User: The target is the molybdopterin synthase sulfur carrier subunit from Staphylococcus: MQILYFAELKEILKKNTEIIEINDSISVKQLKETINAKYPEVSEKTYQIAVNEEFVQDNDTVKNMDIVALIPPVSGG

The starting nanobody is: EVQLVESGGGLVQAGGSLRLSCVASGIESSSIAMAWYRQPPGNERDWVATIMRRSAAYADSVKGRFTVSRDNAKNTLYLQMNSLEPEDTATYYCWDFDYEIWGQGTLVTVSS

Co-folded model of the target and the binder:
Amino acid sequence: MQILYFAELKEILKKNTEIIEINDSISVKQLKETINAKYPEVSEKTYQIAVNEEFVQDNDTVKNMDIVALIPPVSGG
Amino acid sequence: EVQLVESGGGLVQAGGSLRLSCVASGIESSSIAMAWYRQPPGNERDWVATIMRRSAAYADSVKGRFTVSRDNAKNTLYLQMNSLEPEDTATYYCWDFDYEIWGQGTLVTVSS
């Protein structure tokens, strides 16, 4: 899966995209757990997730060929 | 230079409707995501809605009353606000996730 990072996530991780290989599919909840394990510095951050430009919920599925956008809230200042 | 300019704000009575626009200028291509935020008087800026190219998400407080849309040919983001309440009084700002810029804001005042 290709992950797109935005706003504070991009700044904290110092990258705007990353490819993470998965053998089959994972849930959106498992995706969040994978990110938090790989990057503890963003584990306290909140964000919405879009898969192939469509917003998803925790029980939705992410496949290896999907493009995943992590969209955090934007602070005003 | 990339700029966002909001418009369409004004004074409206409770139960009324307004349509806000956010025109992006100086862009090379439409962004993957844009958002509306609002800042009520004396409060922090709150999330209202975010739009991807194919879907949108809304804050619970506006769901069913507000609709975000975009016209990529005109580089314009819209917010249709229906059934307005005094609690919706705020300065409304648009945000572009690719260019990471705010507009100047447009004031919406909802009177009872």

Where do they meet?

Expert: The nanobody covers target strand residues Phe6 and Ile71, the Glu53 to Phe55 loop, and the tail around Val74. Every structure and outcome here is a computed prediction, unchecked by experiment. Numbering is sequential along each chain, and each variant is compared with the incumbent, the best design so far.

User: In the binder's CDR2, Ser55 rests against target Glu54 and hydrogen-bonds to the Phe55 backbone, while Ala56 grazes Phe55. How does p.Ser55Met with p.Ala56Arg change binding?

Expert: It erodes predicted binding severely, leaving no reliable pose. Losing the serine's hydrogen bond may matter, but the replacements cannot be separated.

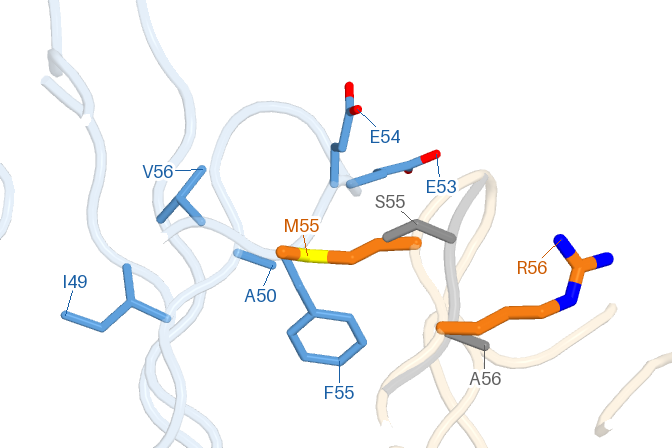
Replacements p.Ser55Met and p.Ala56Arg overlaid on the incumbent's pose near target Glu54 and Phe55, with old side chains gray, new ones orange and target residues blue. Throughout, dashed lines are the polar contacts of just the one model drawn; the text goes by what most predictions agree on, which may be fewer bonds.

User: How does p.Ala56Gly, at that same grazing position, affect the bound state?

Expert: The modelled bound state is about as stable, and the incumbent stays. Glycine still brushes target Phe55, so the methyl group probably contributes little.

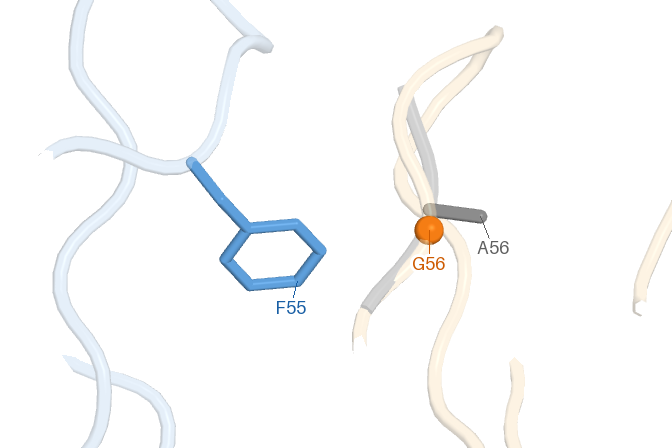
Replacement p.Ala56Gly beside target Phe55.

User: Binder Thr50 and Ala57 lie against target Phe55, and Arg54 skims Asn52 to Glu54. With p.Thr50Val, p.Arg54Leu and p.Ala57Leu, would binding remain the same?

Expert: No, it is predicted to fall sharply. No dependable pose emerges from this greasier CDR2, so contacts cannot identify the cause.

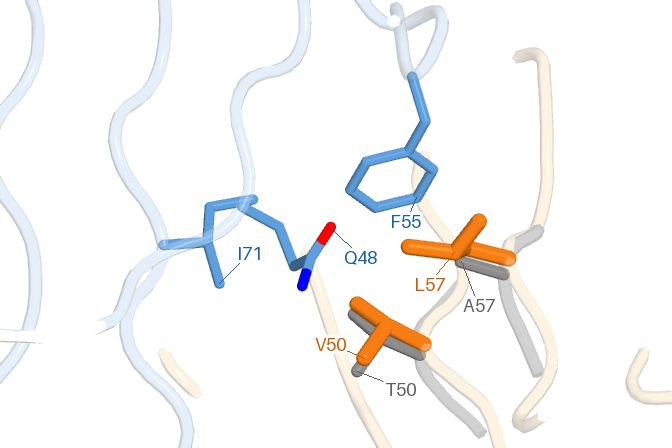
Replacements p.Thr50Val and p.Ala57Leu near target Gln48, Phe55 and Ile71.

User: Binder Ala33, in CDR1, only just reaches target Ile71. Is p.Ala33Val better, worse or equivalent?

Expert: A better predicted binder, and the new incumbent. Valine nestles against target Phe6 and Ile71, and binder Phe97 gains contact with Ala7. The branched side chain probably fills hydrophobic space that alanine leaves empty.

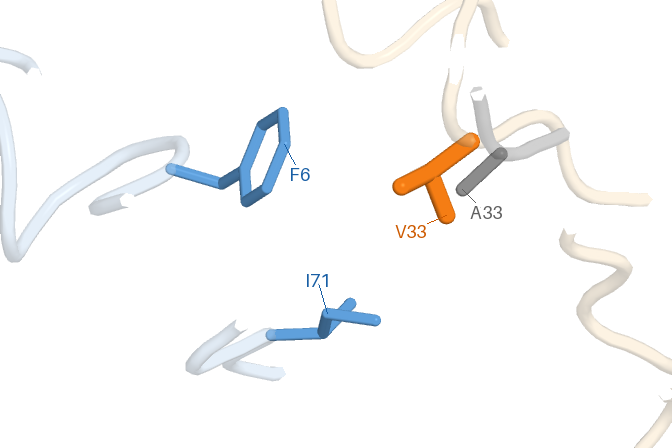
Replacement p.Ala33Val beside target Phe6 and Ile71.

User: Binder Ser55 holds target Glu54 and the Phe55 backbone. Does p.Ser55Gln favour complex formation?

Expert: It is predicted to disfavour it. Glutamine keeps those contacts, but binder Met52 loses target Ile71, suggesting that the longer side chain shifts the loop.

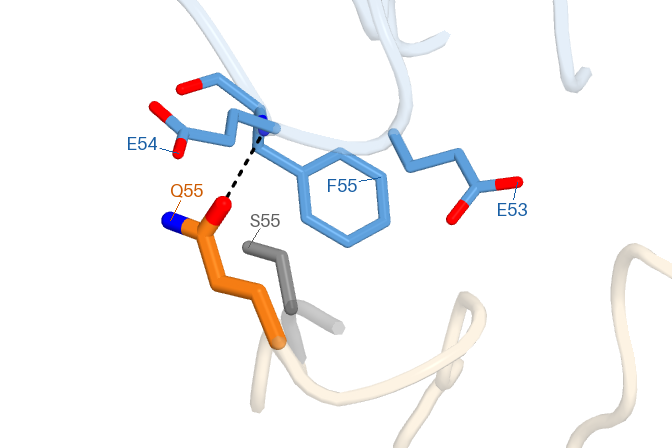
Replacement p.Ser55Gln beside target Glu53, Glu54 and Phe55.

User: Binder Met52 lies among target Ala50, Glu53, Phe55 and Ile71, and Arg53 forms a salt bridge with Glu53. Is p.Met52Phe with p.Arg53Thr a good idea?

Expert: A bad idea, as predicted binding drops steeply. Phenylalanine adds target Ala69, threonine touches Glu53 without a salt bridge, and binder Thr50 loses Phe55. The ring may crowd CDR2, though neither replacement is isolated.

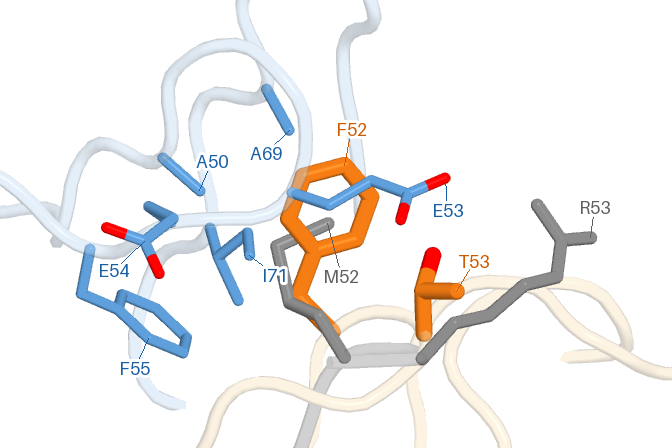
Replacements p.Met52Phe and p.Arg53Thr among target Ala50, Glu53, Phe55, Ala69 and Ile71.

User: What does p.Ser55Ala do to binding, given the serine's hydrogen bond to target Phe55?

Expert: It greatly erodes predicted binding. Alanine makes no hydrogen bond and merely brushes target Glu53 to Phe55. Only a hydroxyl is removed, so that group probably anchors the loop.

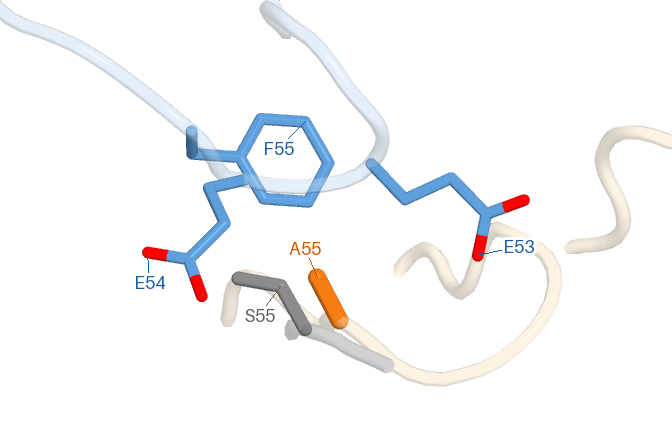
Replacement p.Ser55Ala beside target Glu53, Glu54 and Phe55.

User: Binder Val33 meets target Phe6 and Ile71, and CDR3's Asp98 grazes Phe6. How do p.Val33Ala and p.Asp98Glu affect the bound state?

Expert: They destabilise it in the model. Alanine hardly reaches Ile71, and glutamate finds no lasting partner. Binder Phe97 loses target Ala7, while Ile32 gains Glu53. This fits undoing the valine's benefit, though the glutamate may contribute.

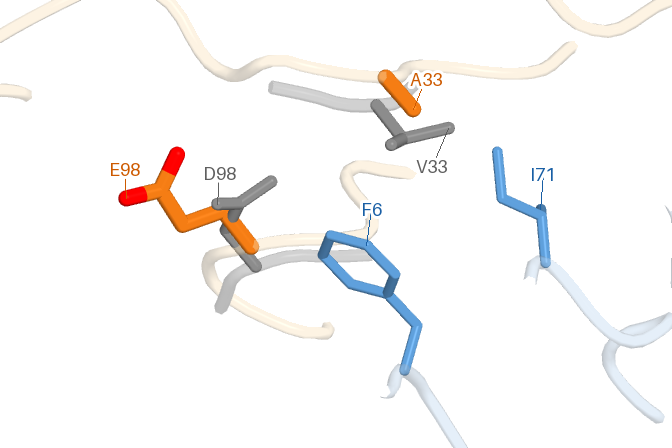
Replacements p.Val33Ala and p.Asp98Glu near target Phe6 and Ile71.

User: Binder Ile32 skims target Leu4 and Phe6, Thr50 meets Phe55, and CDR3's Phe97 covers Phe6, Ala7, Ile71 and Val74. Would binding hold with p.Ile32Leu, p.Thr50Ser and p.Phe97Asn?

Expert: No, the prediction is far weaker, with no trustworthy pose. Removing an aromatic ring from a hydrophobic patch is a plausible cause, but the changes come together.

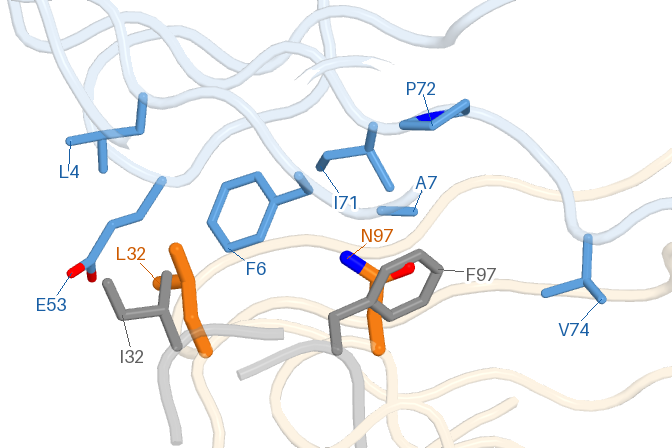
Replacements p.Phe97Asn and p.Ile32Leu near target Leu4, Phe6, Ile71 and Val74.

User: Binder Trp95 leans on target Val74, as does Phe97, while Ser55 bonds to Phe55. How do you rate p.Ser55Asn, p.Trp95Ala and p.Phe97Lys together?

Expert: A much worse predicted binder, without a settled pose. Stripping both rings from around Val74 probably hurts, although the serine's replacement could too.

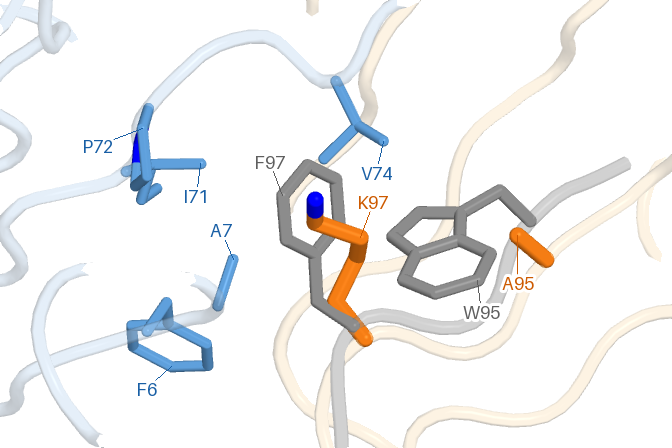
Replacements p.Phe97Lys and p.Trp95Ala near target Phe6, Ile71 and Val74.

User: Binder Ile32 lightly touches target Leu4 and Phe6. Is complex formation favoured by p.Ile32Glu?

Expert: It is disfavoured in the prediction. The new carboxylate sits near target Glu53, where like charges probably repel.

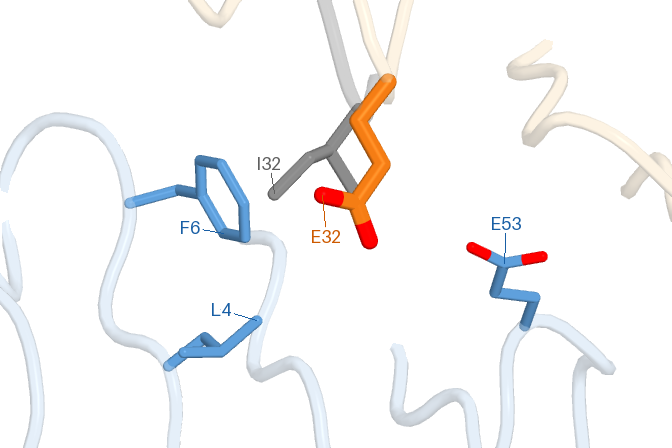
Replacement p.Ile32Glu near target Leu4, Phe6 and Glu53.

User: Binder Phe97 covers target Phe6, Ala7, Ile71 and Val74. Is p.Phe97Tyr a good or bad idea?

Expert: A good idea: predicted affinity rises, and this becomes the incumbent. Tyrosine keeps those contacts and hydrogen-bonds to the backbone of target Pro72. Its hydroxyl apparently adds a polar anchor without sacrificing the ring's fit.

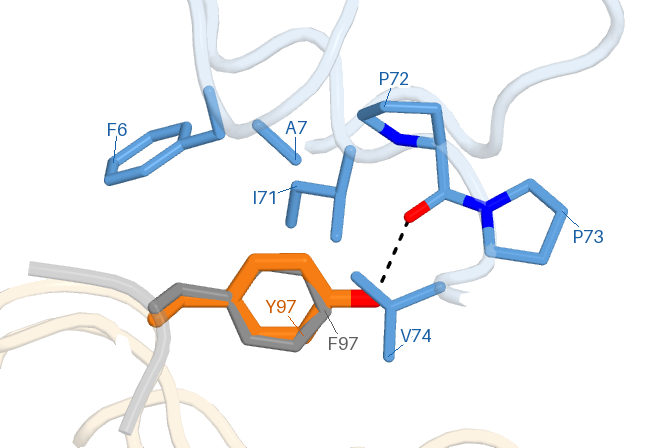
Replacement p.Phe97Tyr among target Phe6, Ala7, Ile71, Pro72 and Val74.

User: With binder Tyr97 on that patch and bonded to target Pro72, how does p.Tyr97Asn change binding?

Expert: Predicted binding collapses, and no credible pose remains. Asparagine can hydrogen-bond, but is probably too short and polar to replace the ring.

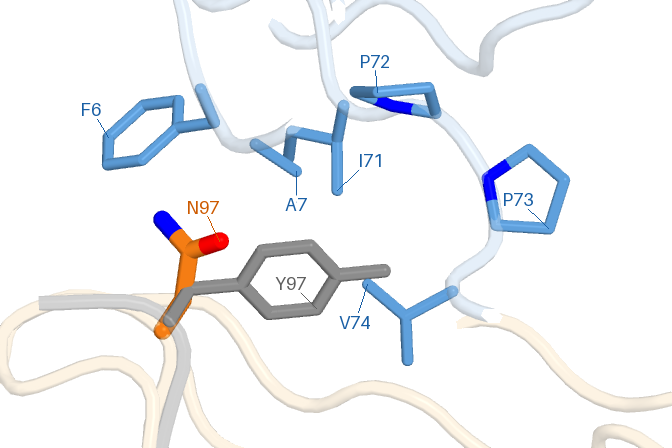
Replacement p.Tyr97Asn overlaid on the incumbent's pose near target Phe6, Ile71, Pro72 and Val74.

User: Binder Thr50 sits against target Phe55. What does p.Thr50Trp do to the bound state?

Expert: It strongly destabilises the modelled complex. Tryptophan reaches target Gln48, Phe55, Ile71 and Pro73, but binder Trp47 loses Gln48. Despite its wider reach, the ring probably crowds a space that suits threonine.

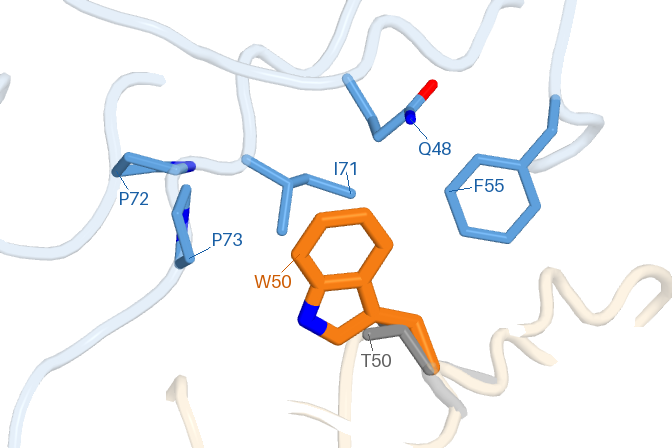
Replacement p.Thr50Trp among target Gln48, Phe55, Ile71 and Pro73.

User: Binder Arg53 pairs with target Glu53, and Ala57 touches Phe55. Would binding stay the same with p.Arg53Gly and p.Ala57Asn?

Expert: No, it is predicted to increase, and both enter the incumbent. Glycine only skims Glu53, while asparagine keeps Phe55 and hydrogen-bonds to target Gln48. Binder Met52 trades target Ala50 for Ala69. The new bond may explain the gain, though neither replacement is isolated. The salt bridge appears dispensable here.

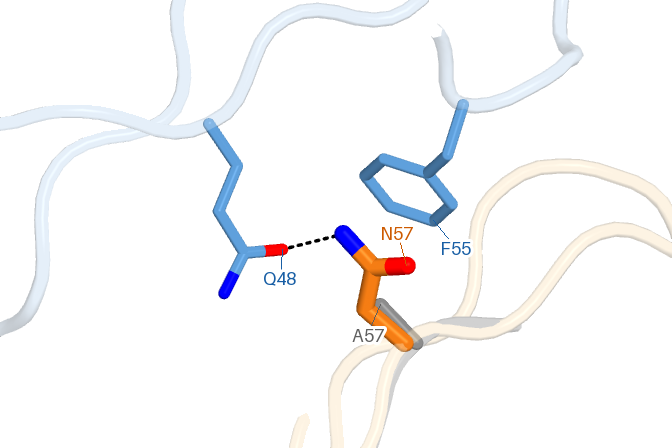
Replacement p.Ala57Asn beside target Gln48 and Phe55.

User: Binder Ser55 and Asn57 hydrogen-bond to target Phe55 and Gln48, respectively. Is p.Ser55Arg with p.Asn57Tyr better, worse or equivalent?

Expert: Far worse by prediction, with no convincing pose. Bulky side chains probably disrupt these close polar contacts, and either could be responsible.

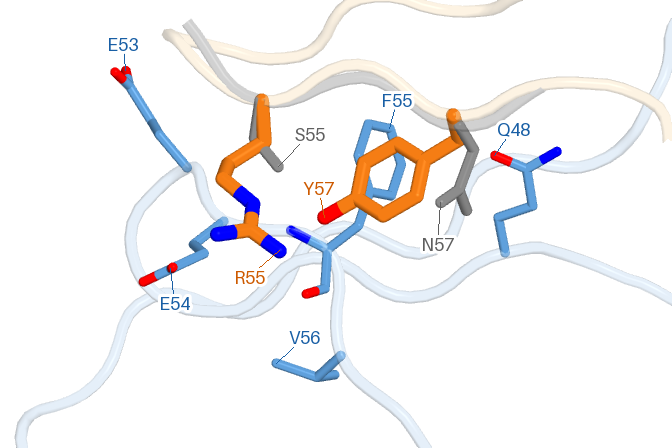
Replacements p.Ser55Arg and p.Asn57Tyr overlaid on the incumbent's pose near target Gln48, Glu54 and Phe55.

User: In CDR1, Glu28 and Ser29 have no lasting target contact, and Ile32 now grazes target Glu53. Do p.Glu28Thr, p.Ser29Glu and p.Ile32Leu favour the complex?

Expert: They favour it in the model, and all join the incumbent. Thr28 and Glu29 still lack steady partners, while Leu32 brushes target Leu4, Phe6 and Glu53. Such faint contacts do not explain the gain.

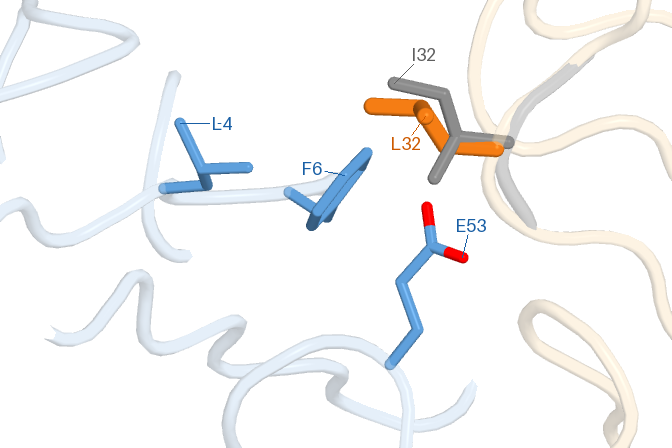
Replacement p.Ile32Leu near target Leu4, Phe6 and Glu53.

User: Binder Gly53 skims target Glu53, and Tyr97 spans the Phe6 patch and bonds to Pro72. Is p.Gly53Gln with p.Tyr97Met a good idea?

Expert: A bad idea, with a large drop in predicted binding. Glutamine settles against Glu53, but methionine keeps only Phe6 and Ile71, giving up Ala7, Val74 and the hydrogen bond. Binder Trp102 loses target Gly76, and Met52 returns from Ala69 to Ala50. The missing ring is the likelier cause, judging from p.Tyr97Asn.

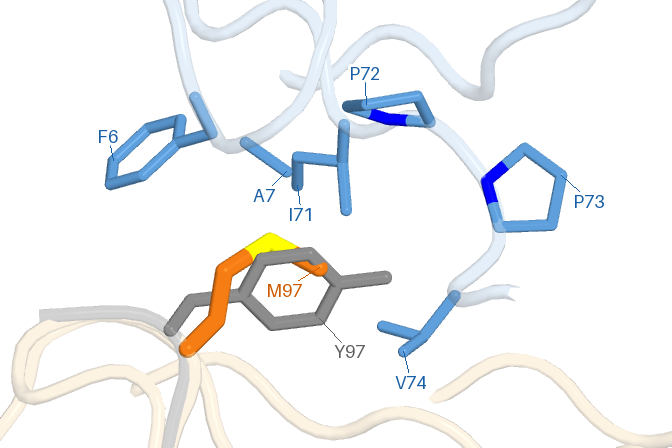
Replacement p.Tyr97Met among target Phe6, Ala7, Ile71, Pro72 and Val74.

User: Binder Ser55 still meets target Glu54 and bonds to Phe55. How does p.Ser55Val change binding?

Expert: It erodes predicted binding heavily. Valine only grazes target Glu53 and Phe55, the hydrogen bond disappears, and binder Asn57 fits less closely against Gln48. As with alanine, a nonpolar side chain seems unable to anchor the loop.

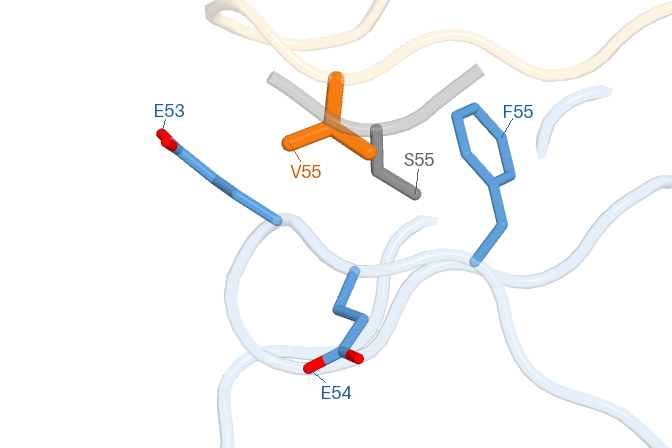
Replacement p.Ser55Val beside target Glu53, Glu54 and Phe55.

User: Which design is best overall?

Expert: The one carrying p.Glu28Thr, p.Ser29Glu, p.Ile32Leu, p.Ala33Val, p.Arg53Gly, p.Ala57Asn and p.Phe97Tyr. It is predicted to bind far better than the start, with a confidently modelled interface.

Its sequence is: EVQLVESGGGLVQAGGSLRLSCVASGITESSLVMAWYRQPPGNERDWVATIMGRSANYADSVKGRFTVSRDNAKNTLYLQMNSLEPEDTATYYCWDYDYEIWGQGTLVTVSS

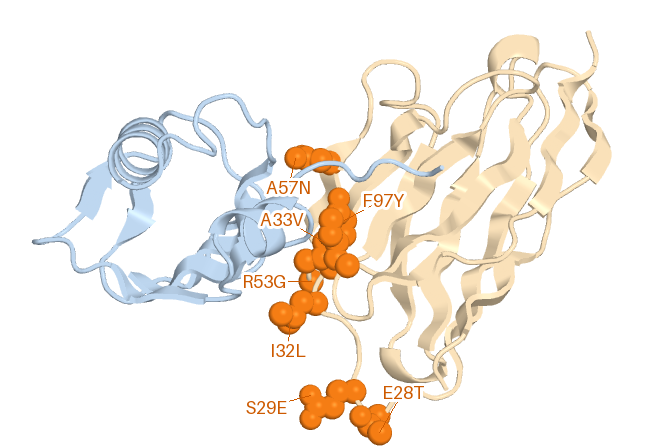
The whole final complex, with the target pale blue, the binder pale orange and side chains that differ from the start as orange spheres.

User: What does this target want from a binder?

Expert: The predictions favour hydrophobic cover over target Phe6 and Ile71, from valine at binder position 33 and an aromatic ring at 97, preferably tyrosine, which also bonds to the Pro72 backbone. Binder Tyr37, Trp95 and Trp102 surround target Val74, and Glu100 pairs with Lys10, though none of these is tested alone.

Around target Phe55, they favour compact polar side chains: threonine at binder position 50, serine at 55 for the backbone hydrogen bond, and probably asparagine at 57 to reach Gln48, with flexible Met52 alongside.

They argue against tryptophan at 50, longer or nonpolar side chains at 55, losing the ring at 97, and a negative charge at 32, close to target Glu53.